A binder for this site on a Campylobacterota acylphosphatase faces a mixed chemical problem. Exposed aromatic rings lie beside positively charged side chains and a loop with accessible backbone groups. Covering the rings keeps them from water, but any polar group covered along with them needs a new partner.

The target sequence was: MEWYRFIIFGKVQGVFYRKFVSQAMMKKHYKGYIQNLDDGTVEVVAEVFDDDFNTFMAILNEGSPSSLVEDIQYEIIDDAEFTTDGFEIRY

The starting binder was a nanobody: QWQLVESGGGLVQAGGSLRLSCTASGFSIINFALGWYRQTAGNEREWVAFILVDGSTIYADSVKGRFTISRDNAKNTVYLQMNSLKPEDTAVYYCAADDQKGRHDSWGQGTPVTVSS

This is the structural model for those sequences.
Amino acid sequence: MEWYRFIIFGKVQGVFYRKFVSQAMMKKHYKGYIQNLDDGTVEVVAEVFDDDFNTFMAILNEGSPSSLVEDIQYEIIDDAEFTTDGFEIRY
Amino acid sequence: QWQLVESGGGLVQAGGSLRLSCTASGFSIINFALGWYRQTAGNEREWVAFILVDGSTIYADSVKGRFTISRDNAKNTVYLQMNSLKPEDTAVYYCAADDQKGRHDSWGQGTPVTVSS
């Protein structure tokens, strides 16, 4: 398992993206957070196991009925300076 | 103290109509996407209809053609006109708002709708 940072580009703010993604992640019991960034993108930081990566990407790409995901960039990160028992929206 | 308060639910016969209202306090809805969700016991909340800042609307397939979402920015209110109601529309209905500043999501108490056969 690794910690990932995802940056989601597209029509992803003001379209219920965070609400749909966070609900789907909680249903799968994934751990992390989702946050709107000032540049119009969405950031997701999460603990992702190898077997779950494709499911995780599918959730991020599906988003909400009103969103349009244009690109997802990601990187493995060494230290997530947070503790969470689930998946949360940050502000 | 941002609040969304739903109202207008009740008991109605199949084929009937109801109009739900959701009034915001503590913020103006003009720059928010707004939506309606519904929930039956033991199930996750499901989306019903969204109205975006540009006025465009989107509906779940199960309600398309029967339900209409609208907004009145001067009254700080979003509406859901529900026509041709079916027993499967029975649920607690919730409204929601989404802004770009990433405010914490909260749900009100909802407004219960019961459609009798």

Residues are numbered sequentially along each chain, not by an antibody scheme. All structures and outcomes here were computed rather than measured, so effects on binding are at best plausible estimates.

In the starting model, the binder's Tyr37, Trp47 and Phe50 covered a nonpolar patch formed by target Phe16, Phe20 and Pro65. Binder Asp98, in the third binding loop (CDR3), met the target loop from Gly14 to Phe16 and paired with target Arg18, while binder Asp105 paired with target Lys19. Each design was made by editing the parent sequence, meaning the best binder sequence up to that point.

Gly35Pro with Ile58Met scored far below the starting sequence. Gly35, in CDR1, had grazed target Phe16, and Ile58, in CDR2, had rested on target Pro65. The variant could not be placed reliably, so its contacts were unknown. Proline may have distorted the backbone, but the edits were not separated.

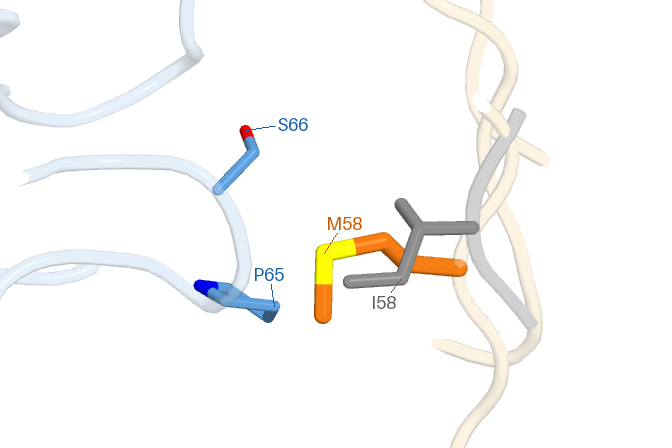
Ile58Met beside target Pro65 and Ser66, with the old side chain gray, the new one orange and target residues blue. Throughout, dashed lines are the polar contacts of just the one model drawn; the text goes by what most predictions agree on, which may be fewer bonds.

Ala97Val with Asp98Ile gave a large predicted loss. Ala97 had only brushed target Phe16, but Asp98 had hydrogen-bonded to the backbone of target Gly14, Val15 and Phe16 and formed a salt bridge with Arg18. Isoleucine's side chain can do neither, which may explain why no dependable complex emerged.

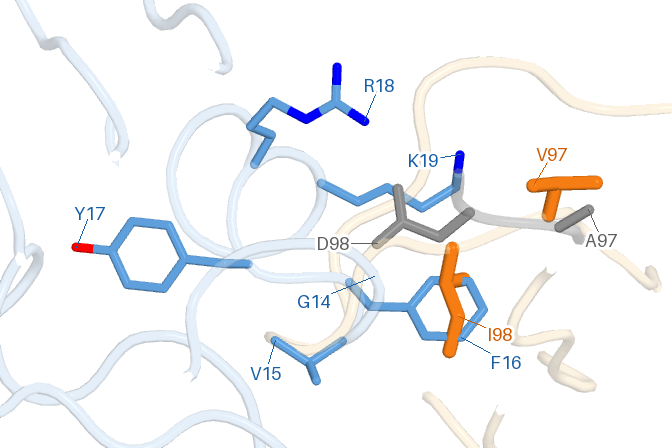
Asp98Ile and Ala97Val laid onto the earlier pose, by target Gly14 to Lys19.

Ala97Gly with Asp98Asn ranked far lower than the parent sequence, and its placement was uncertain. Asparagine has roughly aspartate's shape but no charge to offer target Arg18, while glycine could have loosened the binder's loop. Either might have been responsible.

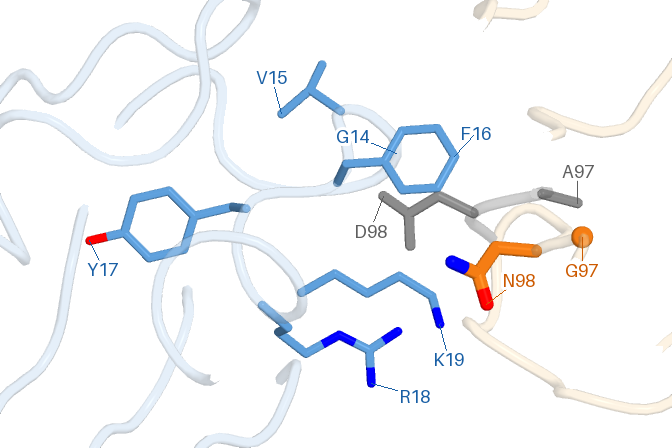
Asp98Asn and Ala97Gly near target Gly14 to Lys19.

Asp98Tyr with Gly102Pro was expected to be a much weaker binder. A bulky ring replaced the small carboxylate at the target loop, and proline restricted a position that had lightly touched target Arg18 and Tyr91. No trustworthy pose showed which mattered more.

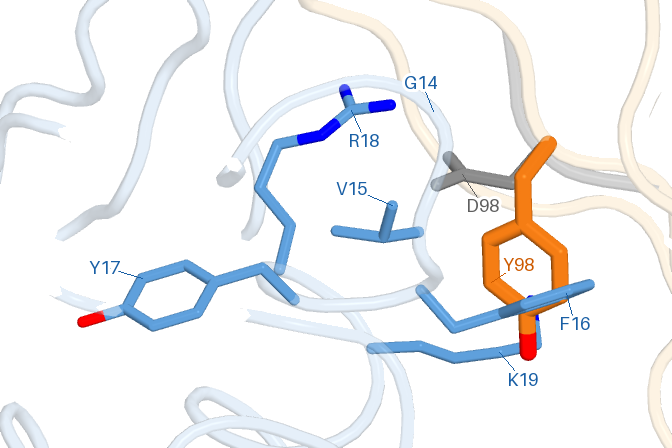
Asp98Tyr laid onto the earlier pose, by target Gly14 to Lys19.

Leu34Phe with Leu52Ser badly underperformed in silico. Leu34 had had marginal contact with target Phe16, and Leu52 had leaned on target Ser66; the new contacts were unresolved. Crowding within the binder and lost nonpolar packing were both possible causes.

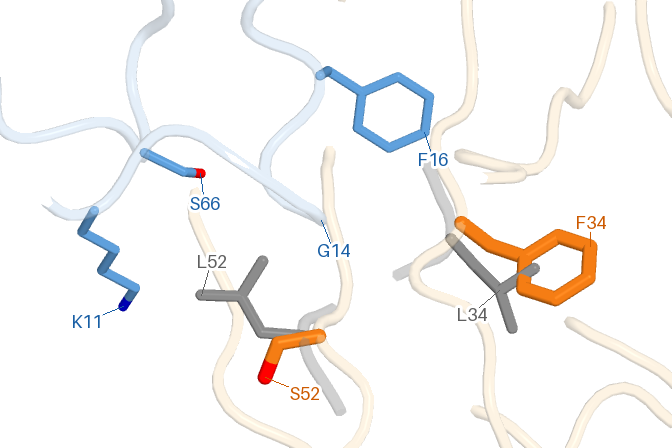
Leu52Ser and Leu34Phe with target Lys11, Gly14, Phe16 and Ser66.

Ala33Thr with Arg103Leu scored above the starting sequence and became the parent sequence. Thr33, in CDR1, kept alanine's packing against target Phe16 and added a hydrogen bond to the backbone of Gly14. In CDR3, Arg103 had skimmed target Tyr91, whereas Leu103 made no consistent contact. The new hydrogen bond offered one explanation, and removing a positive charge near a positive surface offered another.

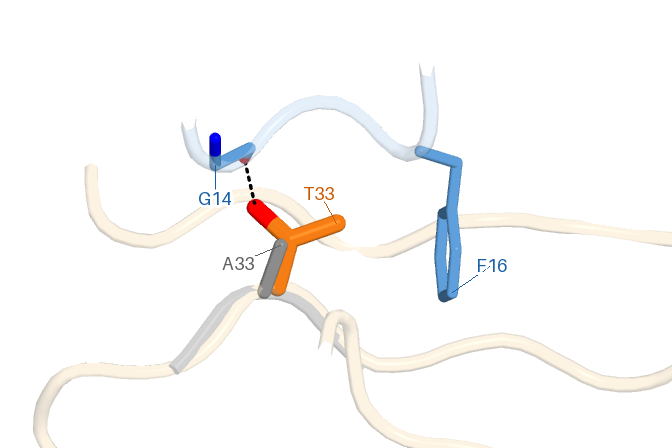
Ala33Thr beside target Gly14 and Phe16.

Gln100Glu ranked about level with the new parent sequence and was not kept. Glutamine had lightly touched target Gln13, Gly14, Arg18, Asn36 and Tyr91, and glutamate grazed only Arg18, Asn36 and Tyr91. Binder Asp105 gained a hydrogen bond to target Tyr91, but the added acid formed no salt bridge. Merely lying near an arginine was apparently not enough.

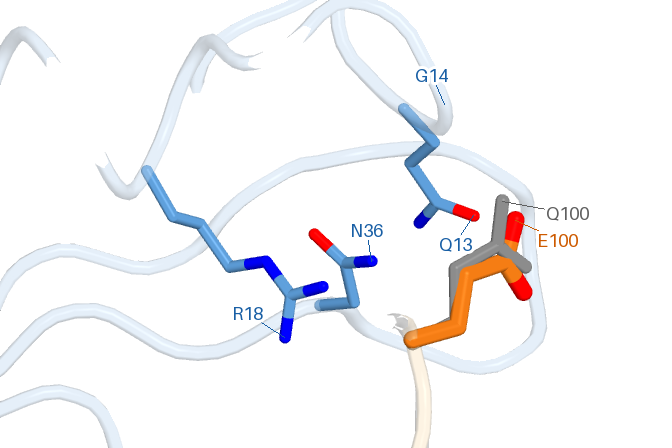
Gln100Glu among target Gln13, Gly14, Arg18 and Asn36.

Leu52Phe with Asp98Lys brought a steep predicted loss, with no reliable pose. Phenylalanine enlarged the side chain next to target Ser66, and lysine reversed the charge facing target Arg18, plausibly turning attraction into repulsion.

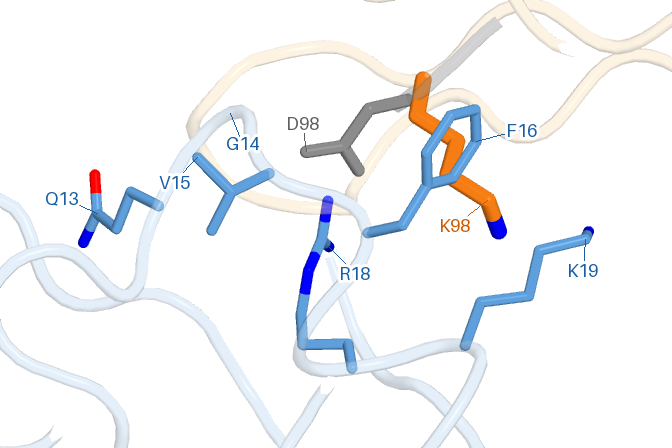
Asp98Lys laid onto the earlier pose, near target Gly14, Val15, Phe16 and Arg18.

Gly35Glu scored far below the parent sequence. Glycine had sat just within reach of target Phe16, and glutamate's contacts could not be established. Burying a charge against that ring probably cost more than nearby target Lys19 could repay.

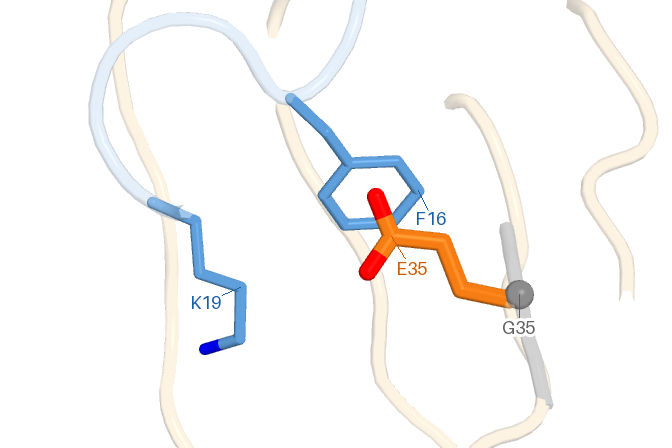
Gly35Glu laid onto the earlier pose, by target Phe16 and Lys19.

Asp98Glu with Lys101Arg ranked lower. Glu98 preserved the salt bridge to target Arg18 and the hydrogen bond to the Phe16 backbone, but lost those to Gly14 and Val15. Binder position 101 shifted its faint contact from target Tyr91 to Asn36. Elsewhere, binder Gln100 and Asp105 gained contacts, while Asp99 lost its backbone bond to target Arg18. The longer acid seemed to fit the loop less well, though the arginine may have contributed.

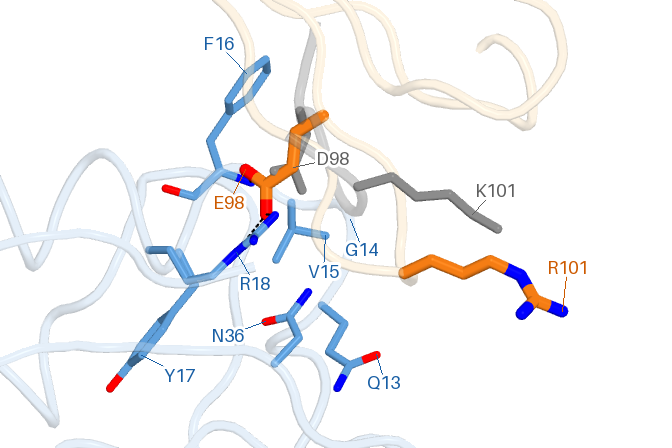
Asp98Glu and Lys101Arg with target Gln13 to Arg18 and Asn36.

For Leu34Tyr with Asp98Asn, the prediction was much weaker binding and no settled complex. Asparagine again removed the charge paired with target Arg18, while tyrosine added bulk where leucine had scarcely reached target Phe16.

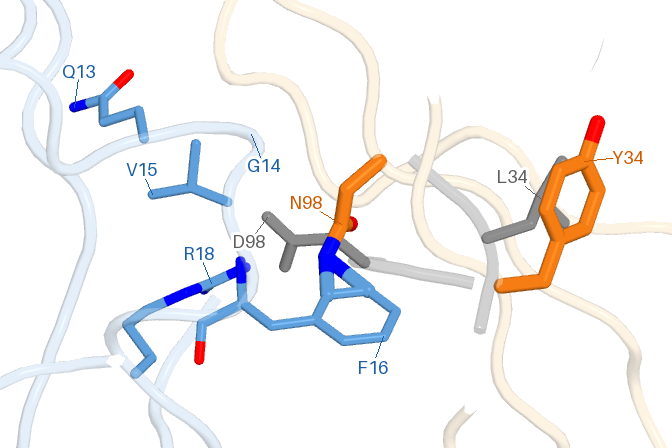
Asp98Asn and Leu34Tyr near target Gln13 to Phe16 and Arg18.

Asp98Thr alone ranked far lower and could not be positioned with confidence. This design isolated position 98. Threonine is small and polar, but its neutral hydroxyl apparently could not replace a carboxylate that engaged both the target backbone and Arg18.

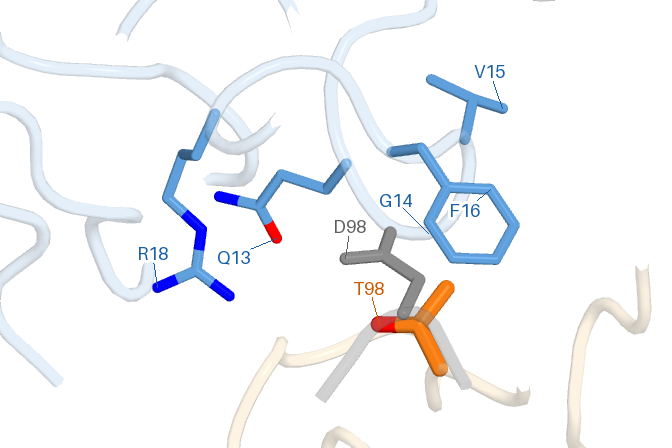
Asp98Thr beside target Gln13 to Phe16 and Arg18.

Ala96Glu with Asp98Phe underperformed by a wide margin in silico, leaving the pose in doubt. Ala96 had just reached target Phe16. An acid there did not rescue the loss of Asp98, suggesting that the charge's location mattered more than the loop's net charge.

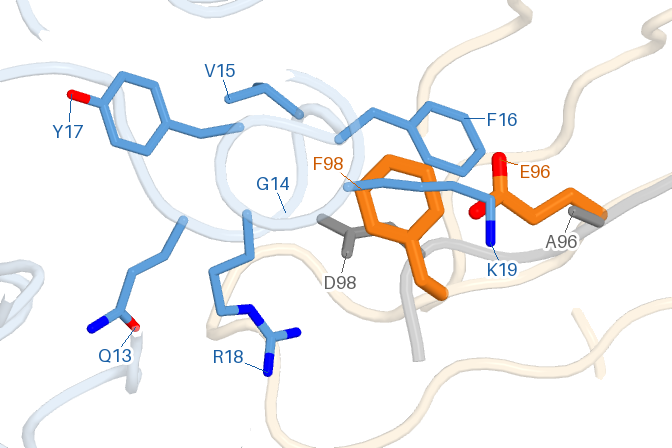
Asp98Phe and Ala96Glu laid onto the earlier pose, by target Gln13 to Lys19.

Asp98Trp with Gly102Ile produced a large predicted loss and no credible pose. Tryptophan was probably unable to reproduce aspartate's polar contacts, and isoleucine added bulk where glycine had brushed target Tyr91.

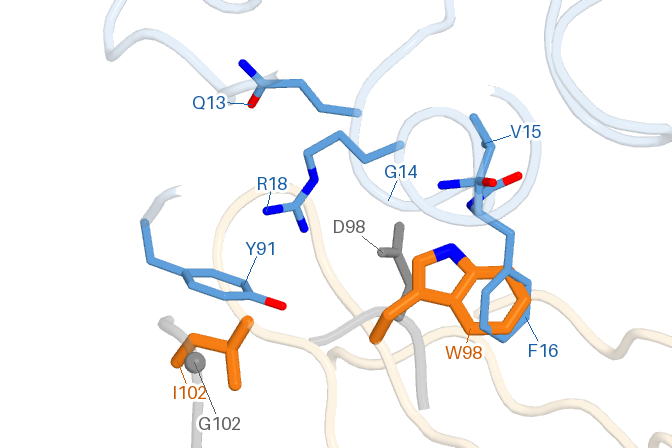
Asp98Trp and Gly102Ile laid onto the earlier pose, near target Gly14, Phe16, Arg18 and Tyr91.

Phe32Ala outperformed the parent sequence in silico and was carried forward with Thr33 and Leu103. Neither side chain at this CDR1 position made steady contact with the target. Elsewhere, binder Gln100 settled against target Gln13 and Gly14 and took over from binder Asp99 in making a backbone hydrogen bond to target Arg18. Binder Leu52 and Trp107 lost their packing on target Ser66 and Lys19, respectively. The benefit was presumably indirect, perhaps through repositioned loops.

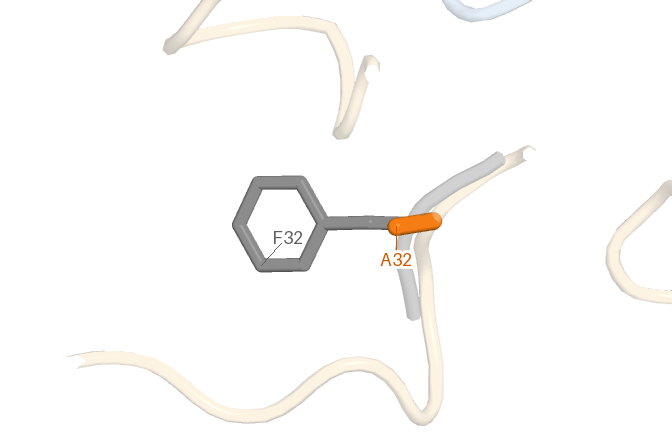
Phe32Ala, with no target residue close enough to be drawn.

Gly35Tyr scored about the same as the parent sequence and was not adopted. Where glycine had hardly met target Phe16, tyrosine packed against Phe16, Lys19 and Phe20 and hydrogen-bonded to Lys19. Binder Phe50 and Leu103 also gained contacts, but Tyr37 lost its packing on target Lys19 and Phe20, as did binder Glu44 on target Lys27. The gains and losses may have cancelled.

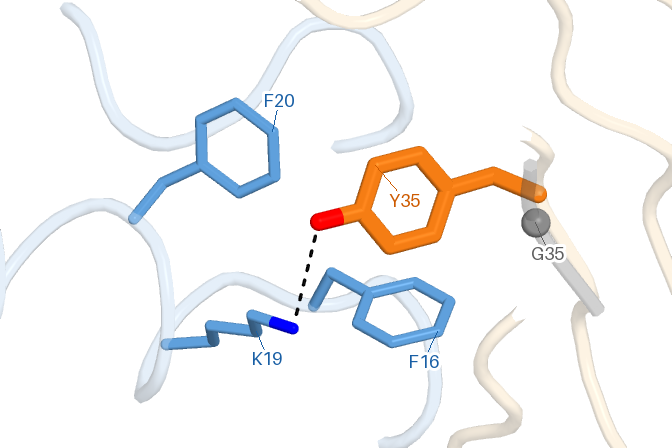
Gly35Tyr with target Phe16, Lys19 and Phe20.

Thr33Ile with Leu103Gln was expected to bind far more weakly, and its contacts were unresolved. Isoleucine lacks threonine's hydroxyl for bonding to target Gly14. Glutamine put a polar group where Leu103 had by now come to lie against target Phe16, Lys19 and Tyr91. Either change could have caused the drop.

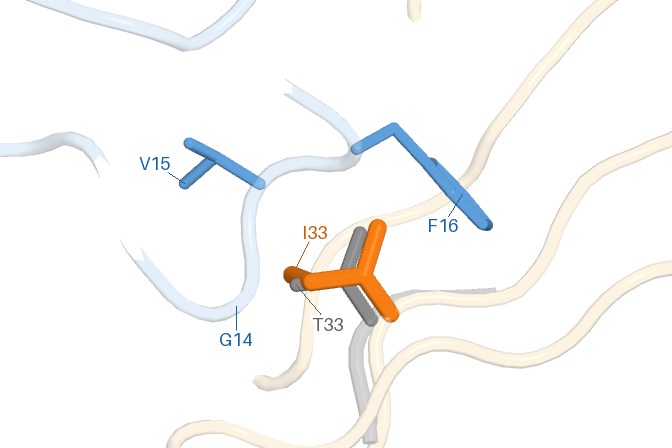
Thr33Ile beside target Gly14, Val15 and Phe16.

Gly35Tyr with His104Tyr ranked higher and became the parent sequence. Tyr35 replaced glycine's faint contact with packing on target Phe16 and Phe20 and a hydrogen bond to Lys19, and the surrounding contacts shifted as they had with Gly35Tyr alone. Since that single edit had been neutral, the comparison pointed to His104Tyr, by itself or in concert with Tyr35. Neither residue at binder position 104 touched the target consistently, so the contacts did not explain the gain.

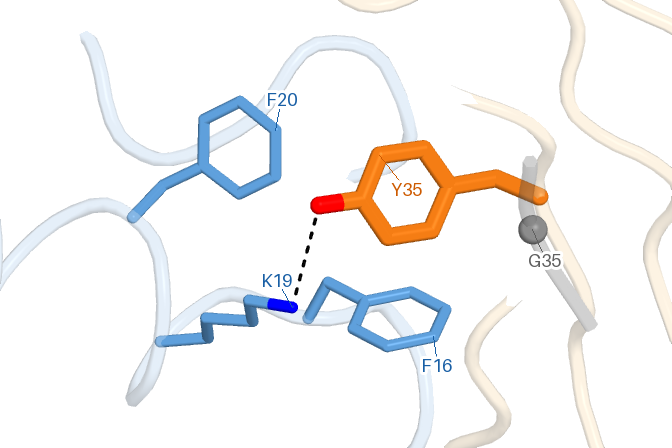
Gly35Tyr beside target Phe16, Lys19 and Phe20.

Tyr35Ile with Phe50Leu left the ranking essentially unchanged and was not kept. Ile35 still covered target Phe16 and Phe20 but lost the hydrogen bond to Lys19. Phe50 had spanned target Phe16, Phe20, Pro65 and Ser66, whereas Leu50 reached only Pro65. New packing by binder Leu52 on target Ser66 and binder Ile58 on target Pro65 may have compensated.

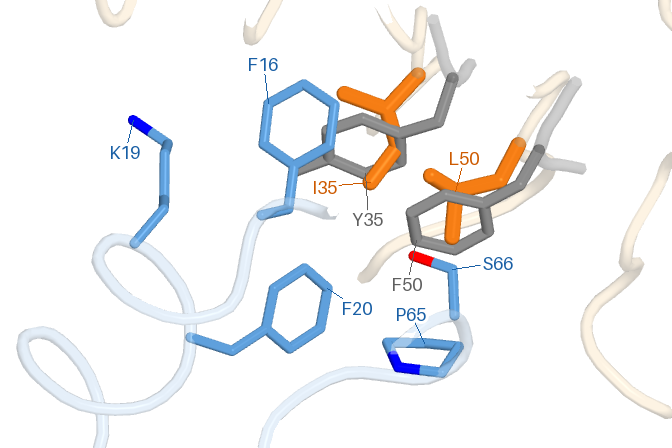
Phe50Leu and Tyr35Ile with target Phe16, Lys19, Phe20, Pro65 and Ser66.

The best design overall carried Phe32Ala, Ala33Thr, Gly35Tyr, Arg103Leu and His104Tyr. It ranked far above the start and had a confidently predicted interface.

Its sequence was: QWQLVESGGGLVQAGGSLRLSCTASGFSIINATLYWYRQTAGNEREWVAFILVDGSTIYADSVKGRFTISRDNAKNTVYLQMNSLKPEDTAVYYCAADDQKGLYDSWGQGTPVTVSS

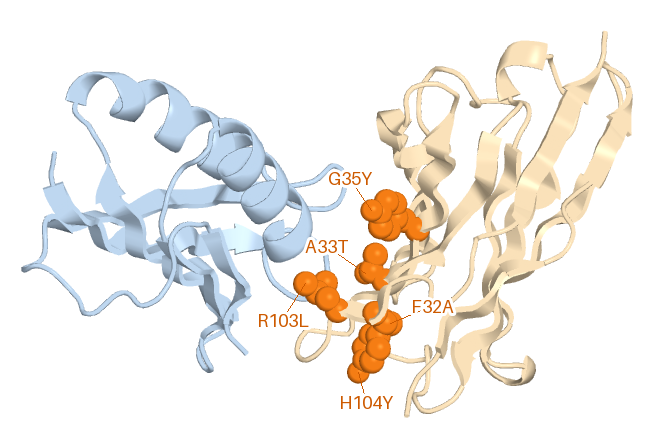
The final complex, with the target pale blue, the binder pale orange and side chains that differ from the start as orange spheres.

For this target, the predictions favored above all an aspartate at binder position 98, where a short acid could meet both the target's loop backbone and Arg18. Every design that replaced it ranked lower, with the glutamate design losing least. Around it, they favored small, hydrogen-bonding Thr33 together with nonpolar Leu103, although these were never tested apart. In the final model, the backbones of binder Gln100 and Lys101 also engaged target Arg18, and binder Asp105 paired with target Lys19.

Over the target's Phe16, Phe20 and Pro65, the preferred cover was the binder's aromatic Tyr35, Trp47 and Phe50, though aliphatic Ile35 with Leu50 did about as well. Ala32 and Tyr104 were favored without steady target contacts, so positions beside the interface also deserved attention. The predictions argued most clearly against removing the acid at 98 or adding one at 35 and, less certainly because the edits were paired, against proline at 35 or 102 and aromatic bulk at 34.